# Editing an antibody Fv against a Dermabacter HicA toxin

An arginine at the end of a β-strand, just before a glycine–serine turn, marked the site studied on the target, a HicA family toxin from a Dermabacter type II toxin–antitoxin system. All structures and binding effects were computed, and none was tested experimentally.

Target sequence: MVKPLKYRDAAKVLRARGWRHDSTRGSHEKWKHPLNPSPIILPAHPEISPGVIRSIARTLGSQAPKEWR

Starting Fv: VH: QVQLQESGPGLVKPSETLSLTCTVSGGSVSSYDWSWIRQPPGKGLEWIGYIYGGVYPDYNPSLKSRVTISVDTAKNQFSLNLNSVTAADTAVYYCARDGRVKSSSGRTYTVMDVWGQGTPVTVSS VL: DIVMTQSPLSLPVTPGEPASMSCRSSQSVLFTNGYNYLDWYLQKPGQSPQLLIYLASNRASGVSDRFSGSGSGTNFTLKISRVEAEDVGVYYCMQILEPPDTFGPGTKVDIK

Predicted structure:
């Protein structure tokens, strides 16, 4: 089971993998990567739920940290 | 500039599926996120849901079990399906673009900045 | 759901005079980034809604500087400095902080 992460730690991984903030809608952020057509939706809450982390890991594929699986 | 036009049947029978299409011109359906909103006769606006990048829908919980929003990039369209309709689903249906605006800090936010003309739908026997 | 309320529901106005209307939310729409996720829309008679104000106080492109938005947290105000005949319609506030996005019931502005 994937454990919750702090927002800043999830965002740090995204930036390190070349993802950039594209836009914000309320408490949710859309992140994009120029080589991946699927965006990532990152809630800007202090803690990110395991379900969200699992979803991000699916989009990152092989670039996902091992502990996000 | 981006323009939106709703299309679909104006009359739908109870228990059937309401299907609407929004045709995007002056831009690509792939470049923005998209919303559906409705307005029952004489009443206010109700957000139905939106779709991020053609892949991530988010729906109003009151409609979530019956609604699907999807994108057809080949036709430059996005669509609304609402199952099992009743008279309560009678409304004008609007599509809208979730466009981008900037804050004073330069961060980008989304707002519904372009709306279609609306298409009236009546649910009646 | 965040419930939005507006007052007055009906606002008769005289051209050339100022007008003001209120929007309240059942929960704060001020997020930790310092922004209020509160937008204002105008629906003129027979038309679709159009964006006026975003993030509580920013005018959308092409919107007259006669319109101004203010407020924070749970209380918001839209002002028209000098009403014109083209301002007739229903003004809706909307929160987009947390899904579902929710609209207020509208303030109907009519010429007296």
């Amino acid at each position: 089971m994937v454990k919750p992460l702090k927002y800043r730690d999830a965002a740090k991984v995204l930036r390190a993998r070349g993802w950039r903030h594209d836009s914000t809608r309320g408490s949710h952020e859309k992140w994009k990567h120029p080589l991946n057509p699927s965006p990532i939706i990152l809630p800007a809450h202090p803690e990110i739920s395991p379900g969200v982390i699992r979803s991000i890991a699916r989009t990152l594929g092989s670039q996902a940290p091992k502990e996000w699986r | 500039q981006v323009q939106l036009q709703e299309s679909g049947p104006g009359l739908v029978k109870p228990s059937e599926t309401l299907s609407l299409t929004c045709t995007v011109s002056g831009g690509s359906v792939s470049s923005y996120d998209w919303s559906w909103i409705r307005q029952p006769p004489g009443k206010g606006l109700e957000w139905i849901g939106y779709i991020y990048g053609g892949v991530y829908p988010d729906y109003n919980p009151s409609l979530k079990s019956r609604v699907t929003i999807s994108v057809d990039t080949a036709k430059n369209q996005f669509s609304l399906n609402l199952n099992s309709v009743t008279a309560a689903d009678t409304a004008v249906y609007y599509c809208a673009r979730d466009g981008r605006v900037k804050s004073s800090s330069g961060r980008t936010y989304t707002v519904m900045d372009v709306w279609g003309q609306g298409t009236p739908v009546t649910v009646s026997s | 759901d965040i419930v939005m309320t507006q007052s007055p529901l009906s606002l008769p106005v005289t051209p050339g005079e100022p007008a003001s209307m209120s929007c309240r939310s059942s929960q704060s729409v001020l997020f930790t980034n310092g922004y209020n996720y509160l937008d204002w829309y105008l629906q003129k008679p027979g038309q679709s809604p159009q964006l006026l104000i975003y993030l509580a106080s920013n005018r959308a492109s092409g919107v007259s500087d006669r319109f101004s938005g203010s407020g924070s947290g749970t209380n918001f105000t839209l002002k028209i400095s000098r009403v014109e005949a083209e301002d007739v319609g229903v003004y809706y506030c909307m929160q987009i902080l947390e899904p579902p996005d929710t609209f207020g019931p509208g303030t109907k502005v009519d010429i007296k």

Numbering runs sequentially along each chain rather than by an antibody scheme. Binder residues are labelled heavy or light.

## 1. Heavy Tyr52→Ser, Asp98→Gly and Arg100→Ala

The starting Fv had no reliable placement, leaving these residues' contacts unknown. The candidate was disfavored by the calculation. It too lacked a dependable pose, so contacts could not explain the result.

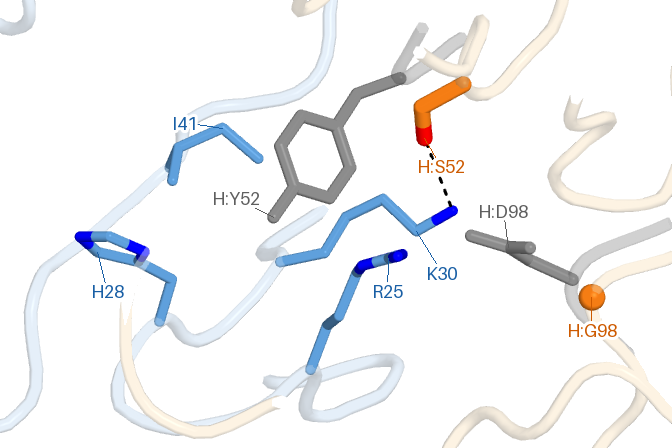
Heavy Tyr52→Ser and Asp98→Gly, old side chains gray and new orange, with target Arg25, His28, Lys30 and Ile41 in blue. The close-ups each come from a single predicted structure, whose polar contacts are dashed; the discussion ignores those that don't recur across predictions.

## 2. Heavy Gly53→Ser

This CDR-H2 glycine likewise had no assignable contacts. The edit brought a predicted gain, making this candidate the incumbent. The serine hydrogen-bonded to target Lys30 and rested against target Pro39. Its hydroxyl and reduced backbone freedom may have helped settle the loop.

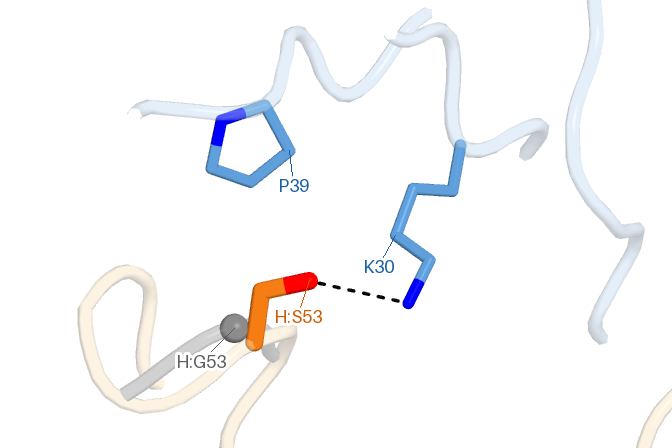
Heavy Gly53→Ser with target Lys30 and Pro39.

## 3. Light Thr32→Tyr

The CDR-L1 threonine only grazed target Ala44. Tyrosine was predicted to be tolerated, without advantage, and was not retained. It lay against target His45 and Pro46, but this added contact did not translate into a gain.

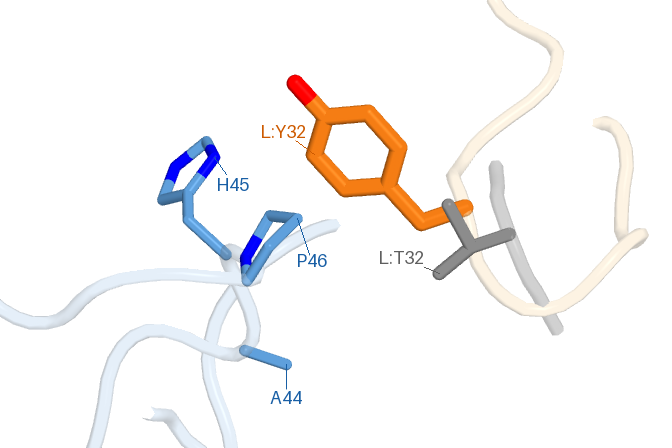
Light Thr32→Tyr with target Ala44, His45 and Pro46.

## 4. Heavy Tyr52→Trp, Ser53→Arg and Asp98→Tyr

Heavy Tyr52 touched target Lys30 and Ile41, heavy Ser53 engaged target Lys30 and Pro39, and heavy Asp98 formed a salt bridge with target Arg25. The predicted loss was large. No reliable pose remained, plausibly because the edits crowded CDR-H2, put positive charge near the lysine and removed a salt bridge.

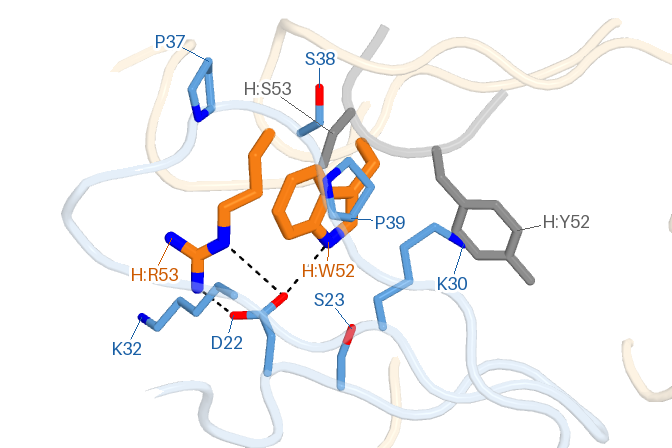
Heavy Tyr52→Trp and Ser53→Arg with target Asp22, Lys30, Lys32 and Pro39.

## 5. Heavy Asp33→Glu; light Phe31→Val and Leu97→Ser

Heavy Asp33 paired with target Lys30, and light Phe31 contacted target Ser27, Ala44 and His45. Light Leu97 held target Ser27 through packing and backbone hydrogen bonds. The candidate scored far below the incumbent. Its placement became uncertain; reduced hydrophobic contact or the longer acid could have contributed.

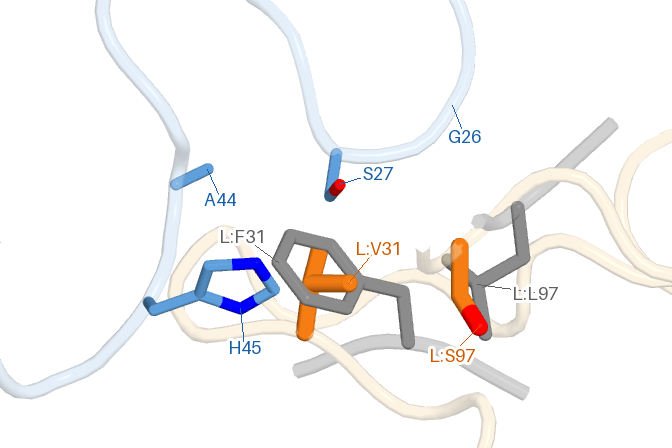
Light Phe31→Val and Leu97→Ser with target Gly26, Ser27, Ala44 and His45.

## 6. Heavy Arg107→Ser; light Leu97→Phe

Heavy Arg107 engaged target His21 and formed a salt bridge with target Glu29, while light Leu97 held target Ser27. The calculation strongly disfavored the pair and gave no trustworthy pose. Serine could not replace the charge, and phenylalanine may have fitted the turn poorly.

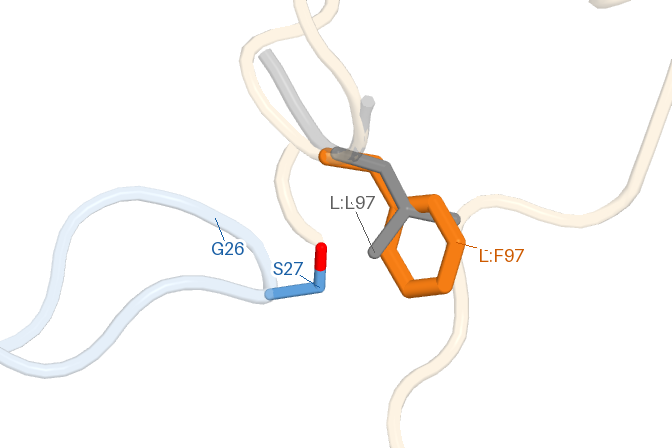
Light Leu97→Phe with target Gly26 and Ser27.

## 7. Heavy Tyr56→Phe; light Tyr37→Asp and Ile96→Gly

Heavy Tyr56 touched target Ile41, light Tyr37 hydrogen-bonded to the target Gly26 backbone, and light Ile96 skimmed the turn. The predicted effect was neutral, and the incumbent stayed. Phenylalanine added contact with target Pro39 and aspartate kept the backbone bond, but light Glu98 lost hydrogen bonds to target Ser27 and His45. These changes may have cancelled.

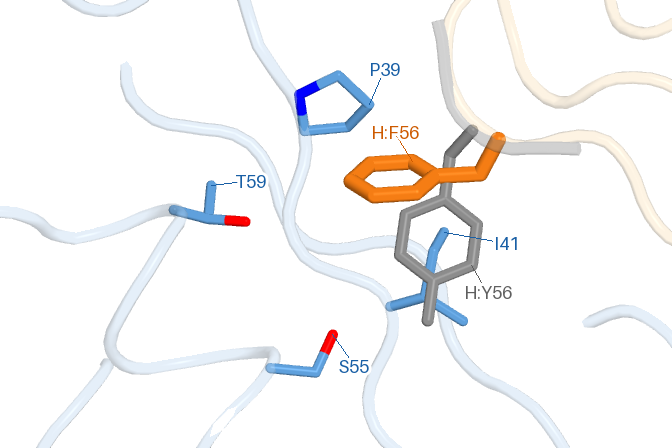
Heavy Tyr56→Phe with target Pro39, Ile41, Ser55 and Thr59.

## 8. Heavy Arg100→Glu; light Phe31→Leu and Tyr37→Arg

Heavy Arg100 formed a salt bridge with target Asp22, though near the like-charged target Lys30. Light Phe31 and Tyr37 lined the turn. The edits were predicted to be severely damaging. No credible pose emerged; repulsion between the glutamate and target Asp22 was one possible cause.

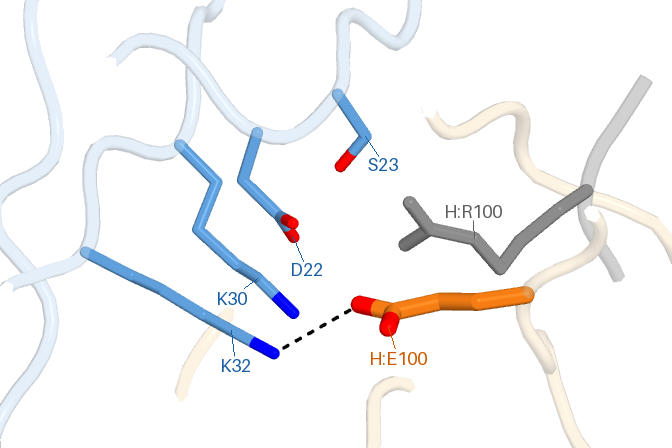
Heavy Arg100→Glu with target Asp22, Ser23, Lys30 and Lys32.

## 9. Heavy Thr108→Asn and Thr110→Val; light Tyr37→Asn

Both CDR-H3 threonines paired backbone to backbone with target Thr24, and light Tyr37 bonded to target Gly26. The candidate scored above the incumbent and replaced it. The pairing persisted, heavy Asn108 added a hydrogen bond to the target Asp22 backbone, and heavy Val110 and light Ile96 packed against target Arg25. A closer fit along this strand probably outweighed the lost bond to target Gly26 and reduced CDR-H2 packing.

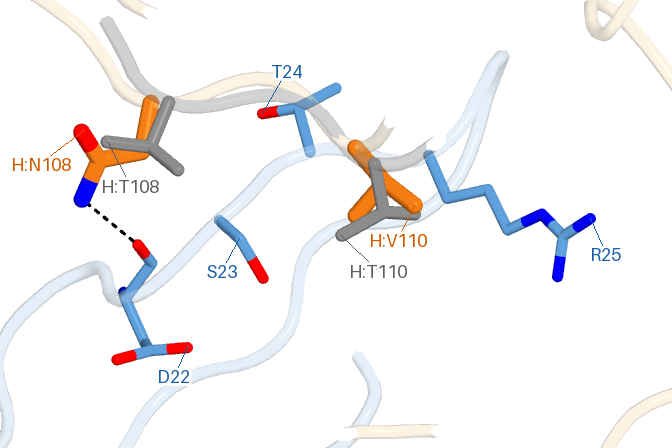
Heavy Thr108→Asn and Thr110→Val with target Asp22 through Arg25.

## 10. Heavy Tyr109→Gln; light Phe31→Asn and Ala60→Phe

Heavy Tyr109 lay on target Thr24, and light Phe31 on target Ser27, Ala44 and His45; light Ala60 made no lasting contact. The predicted effect was positive, and all the edits were carried forward. Light Asn31 and Thr32 hydrogen-bonded to the backbones of target Gly26 and Ala44, respectively. The glutamine made only glancing contact and light Phe60 no steady contact, suggesting, without isolating, a benefit from CDR-L1.

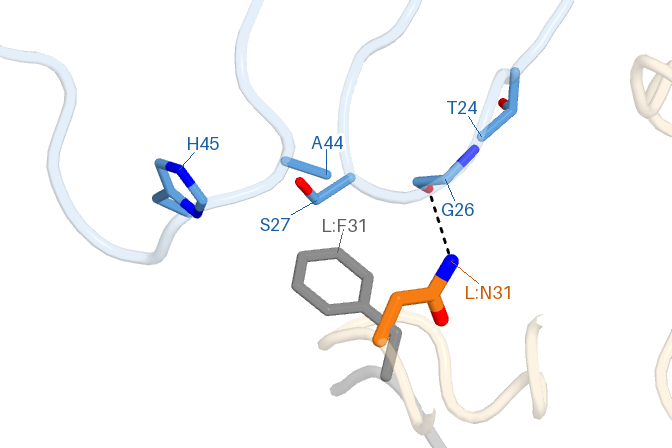
Light Phe31→Asn with target Gly26, Ser27, Ala44 and His45.

## 11. Heavy Tyr50→Asp

The tyrosine rested against target Arg25. Replacing it produced a predicted loss. The aspartate formed a salt bridge with that arginine, but heavy Asp98 lost its own. The edit apparently exchanged one ion pair for another while sacrificing aromatic packing.

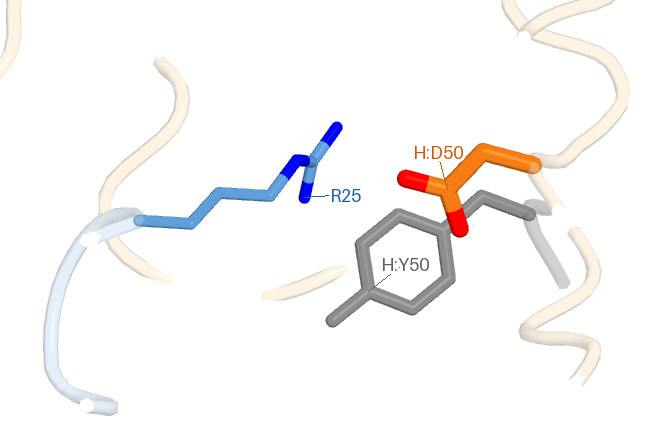
Heavy Tyr50→Asp with target Arg25.

## 12. Heavy Val110→Thr; light Ile96→Thr

Both hydrophobic residues flanked target Arg25, and the valine also touched target Thr24. The candidate was strongly disfavored by the calculation. Backbone pairing survived, but neither threonine packed against the arginine, suggesting that its aliphatic stem was better served by nonpolar neighbors.

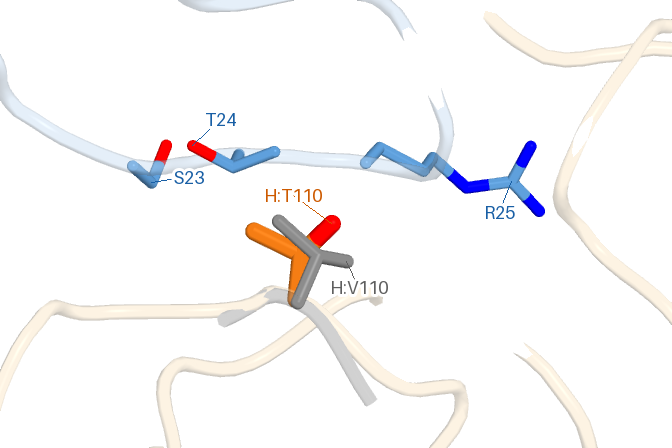
Heavy Val110→Thr with target Ser23, Thr24 and Arg25.

## 13. Heavy Asp33→Glu and Val110→Thr

The aspartate paired with target Lys30, and the valine covered target Thr24 and Arg25. A large predicted loss followed. Yet glutamate kept the salt bridge, while threonine still touched the arginine and added a hydrogen bond to the target Thr24 backbone. The contacts did not explain a loss this large.

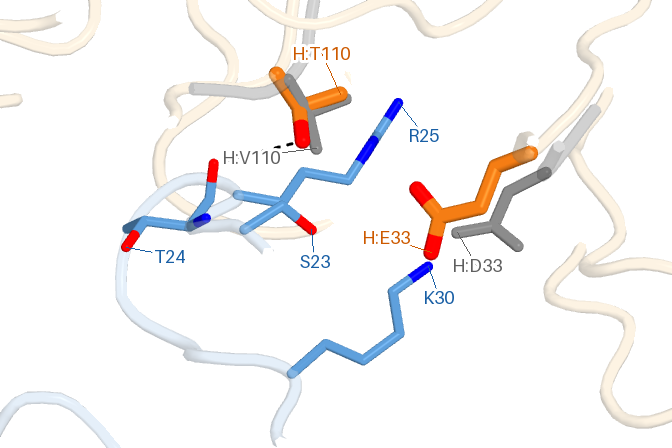
Heavy Val110→Thr and Asp33→Glu with target Thr24, Arg25 and Lys30.

## 14. Heavy Gln109→Leu; light Ile96→Val and Leu97→Asp

Heavy Gln109 brushed target Thr24, light Ile96 contacted target Arg25, and light Leu97 covered target Gly26 while bonding to target Ser27. The predicted effect was strongly negative. The new leucine met target Thr24, but the light-chain replacements gave up packing on target Arg25 and Gly26. That loss of nonpolar cover probably mattered more.

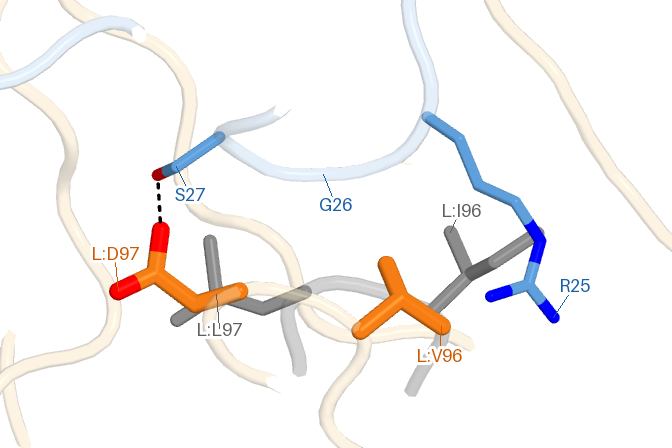
Light Leu97→Asp and Ile96→Val with target Arg25, Gly26 and Ser27.

## 15. Heavy Asp33→Trp and Val110→Phe; light Asn33→Lys

Heavy Asp33 paired with target Lys30, heavy Val110 lay against target Thr24 and Arg25, and light Asn33 grazed target Glu29 and Ala44. This combination scored far below the incumbent. Both rings reached target Arg25, but the salt bridge to target Lys30 disappeared. Light Lys33 paired with target Glu29 as heavy Arg107 let go, so the new contacts seemingly came at the expense of better ones.

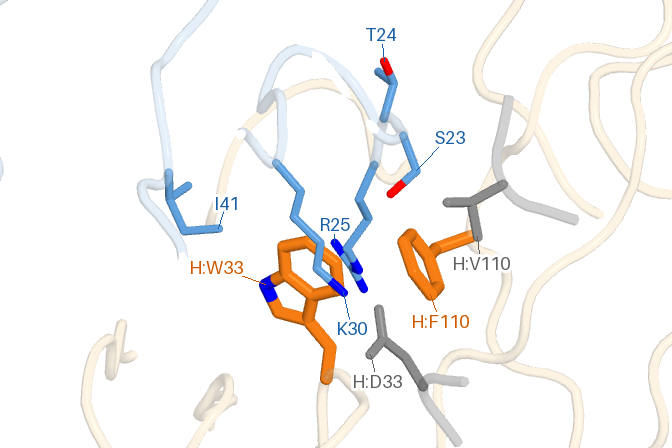
Heavy Val110→Phe and Asp33→Trp with target Ser23, Arg25, Lys30 and Ile41.

## 16. Heavy Arg100→Lys; light Thr32→Tyr

Heavy Arg100 paired with target Asp22 near target Lys30 and Lys32. Light Thr32 bonded to the target Ala44 backbone and touched target Pro46. The edits were predicted to be advantageous and were kept. Lysine preserved the salt bridge, contacted target Ser23 and no longer lay close to target Lys30. Tyrosine spread across target Tyr7, Ala44, His45 and Pro46. Because it had been neutral in candidate 3, the gain could reflect its altered surroundings, reduced repulsion at heavy 100, or both.

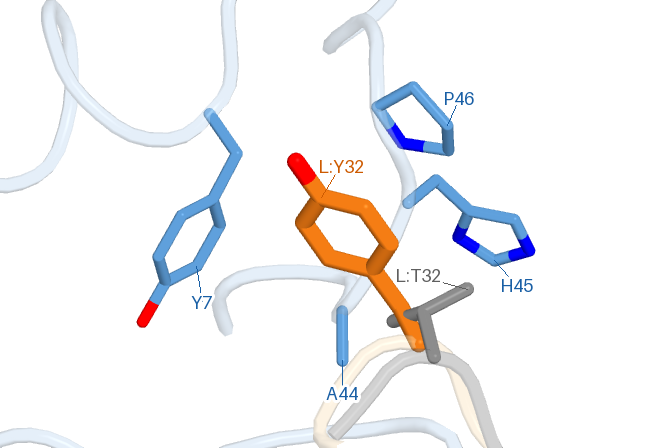
Light Thr32→Tyr with target Tyr7, Ala44, His45 and Pro46.

## The resulting design and the site's preferences

Candidate 16 was the overall best, scoring far above the start, with moderate confidence in its predicted interface. It carried heavy Gly53→Ser, Arg100→Lys, Thr108→Asn, Tyr109→Gln and Thr110→Val, and light Phe31→Asn, Thr32→Tyr, Tyr37→Asn and Ala60→Phe.

Final Fv: VH: QVQLQESGPGLVKPSETLSLTCTVSGGSVSSYDWSWIRQPPGKGLEWIGYIYSGVYPDYNPSLKSRVTISVDTAKNQFSLNLNSVTAADTAVYYCARDGKVKSSSGRNQVVMDVWGQGTPVTVSS VL: DIVMTQSPLSLPVTPGEPASMSCRSSQSVLNYNGYNNLDWYLQKPGQSPQLLIYLASNRFSGVSDRFSGSGSGTNFTLKISRVEAEDVGVYYCMQILEPPDTFGPGTKVDIK

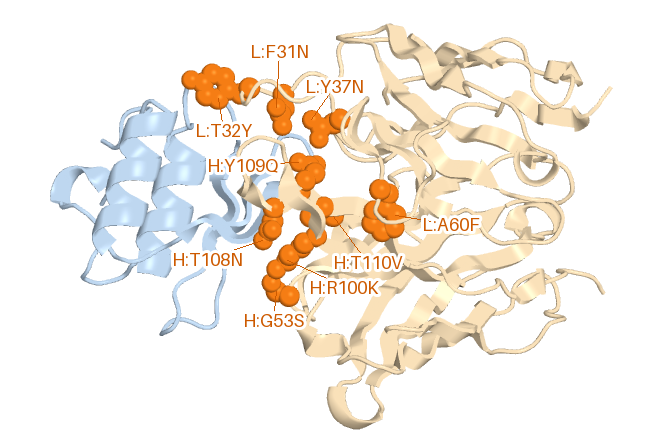
The final complex, with the target pale blue, the binder pale orange and side chains differing from the start as orange spheres.

The predictions favored surrounding target Arg25 with both charge and packing: acids at heavy 98 and light 101, an aromatic ring at heavy 50, and branched hydrophobic residues at heavy 110 and light 96. Heavy Asn108 and Val110 paired with the target Thr24 backbone, while nonpolar light Leu97 and polar light Asn31 held the turn.

Around this core, the favored design matched heavy Asp33 to target Lys30, and basic residues at heavy 100 and 107 to target Asp22 and Glu29. Heavy Tyr52, Tyr56 and the small Ser53 covered target Pro39, and light Tyr32 covered the target Ala44–Pro46 loop.

The calculation disfavored candidates that introduced rivals for existing salt bridges, reversed the charge facing target Asp22, crowded CDR-H2, or replaced heavy Asp33, heavy Val110 or light Leu97. Most of these edits came in groups, so the preferences at individual positions remained inferences.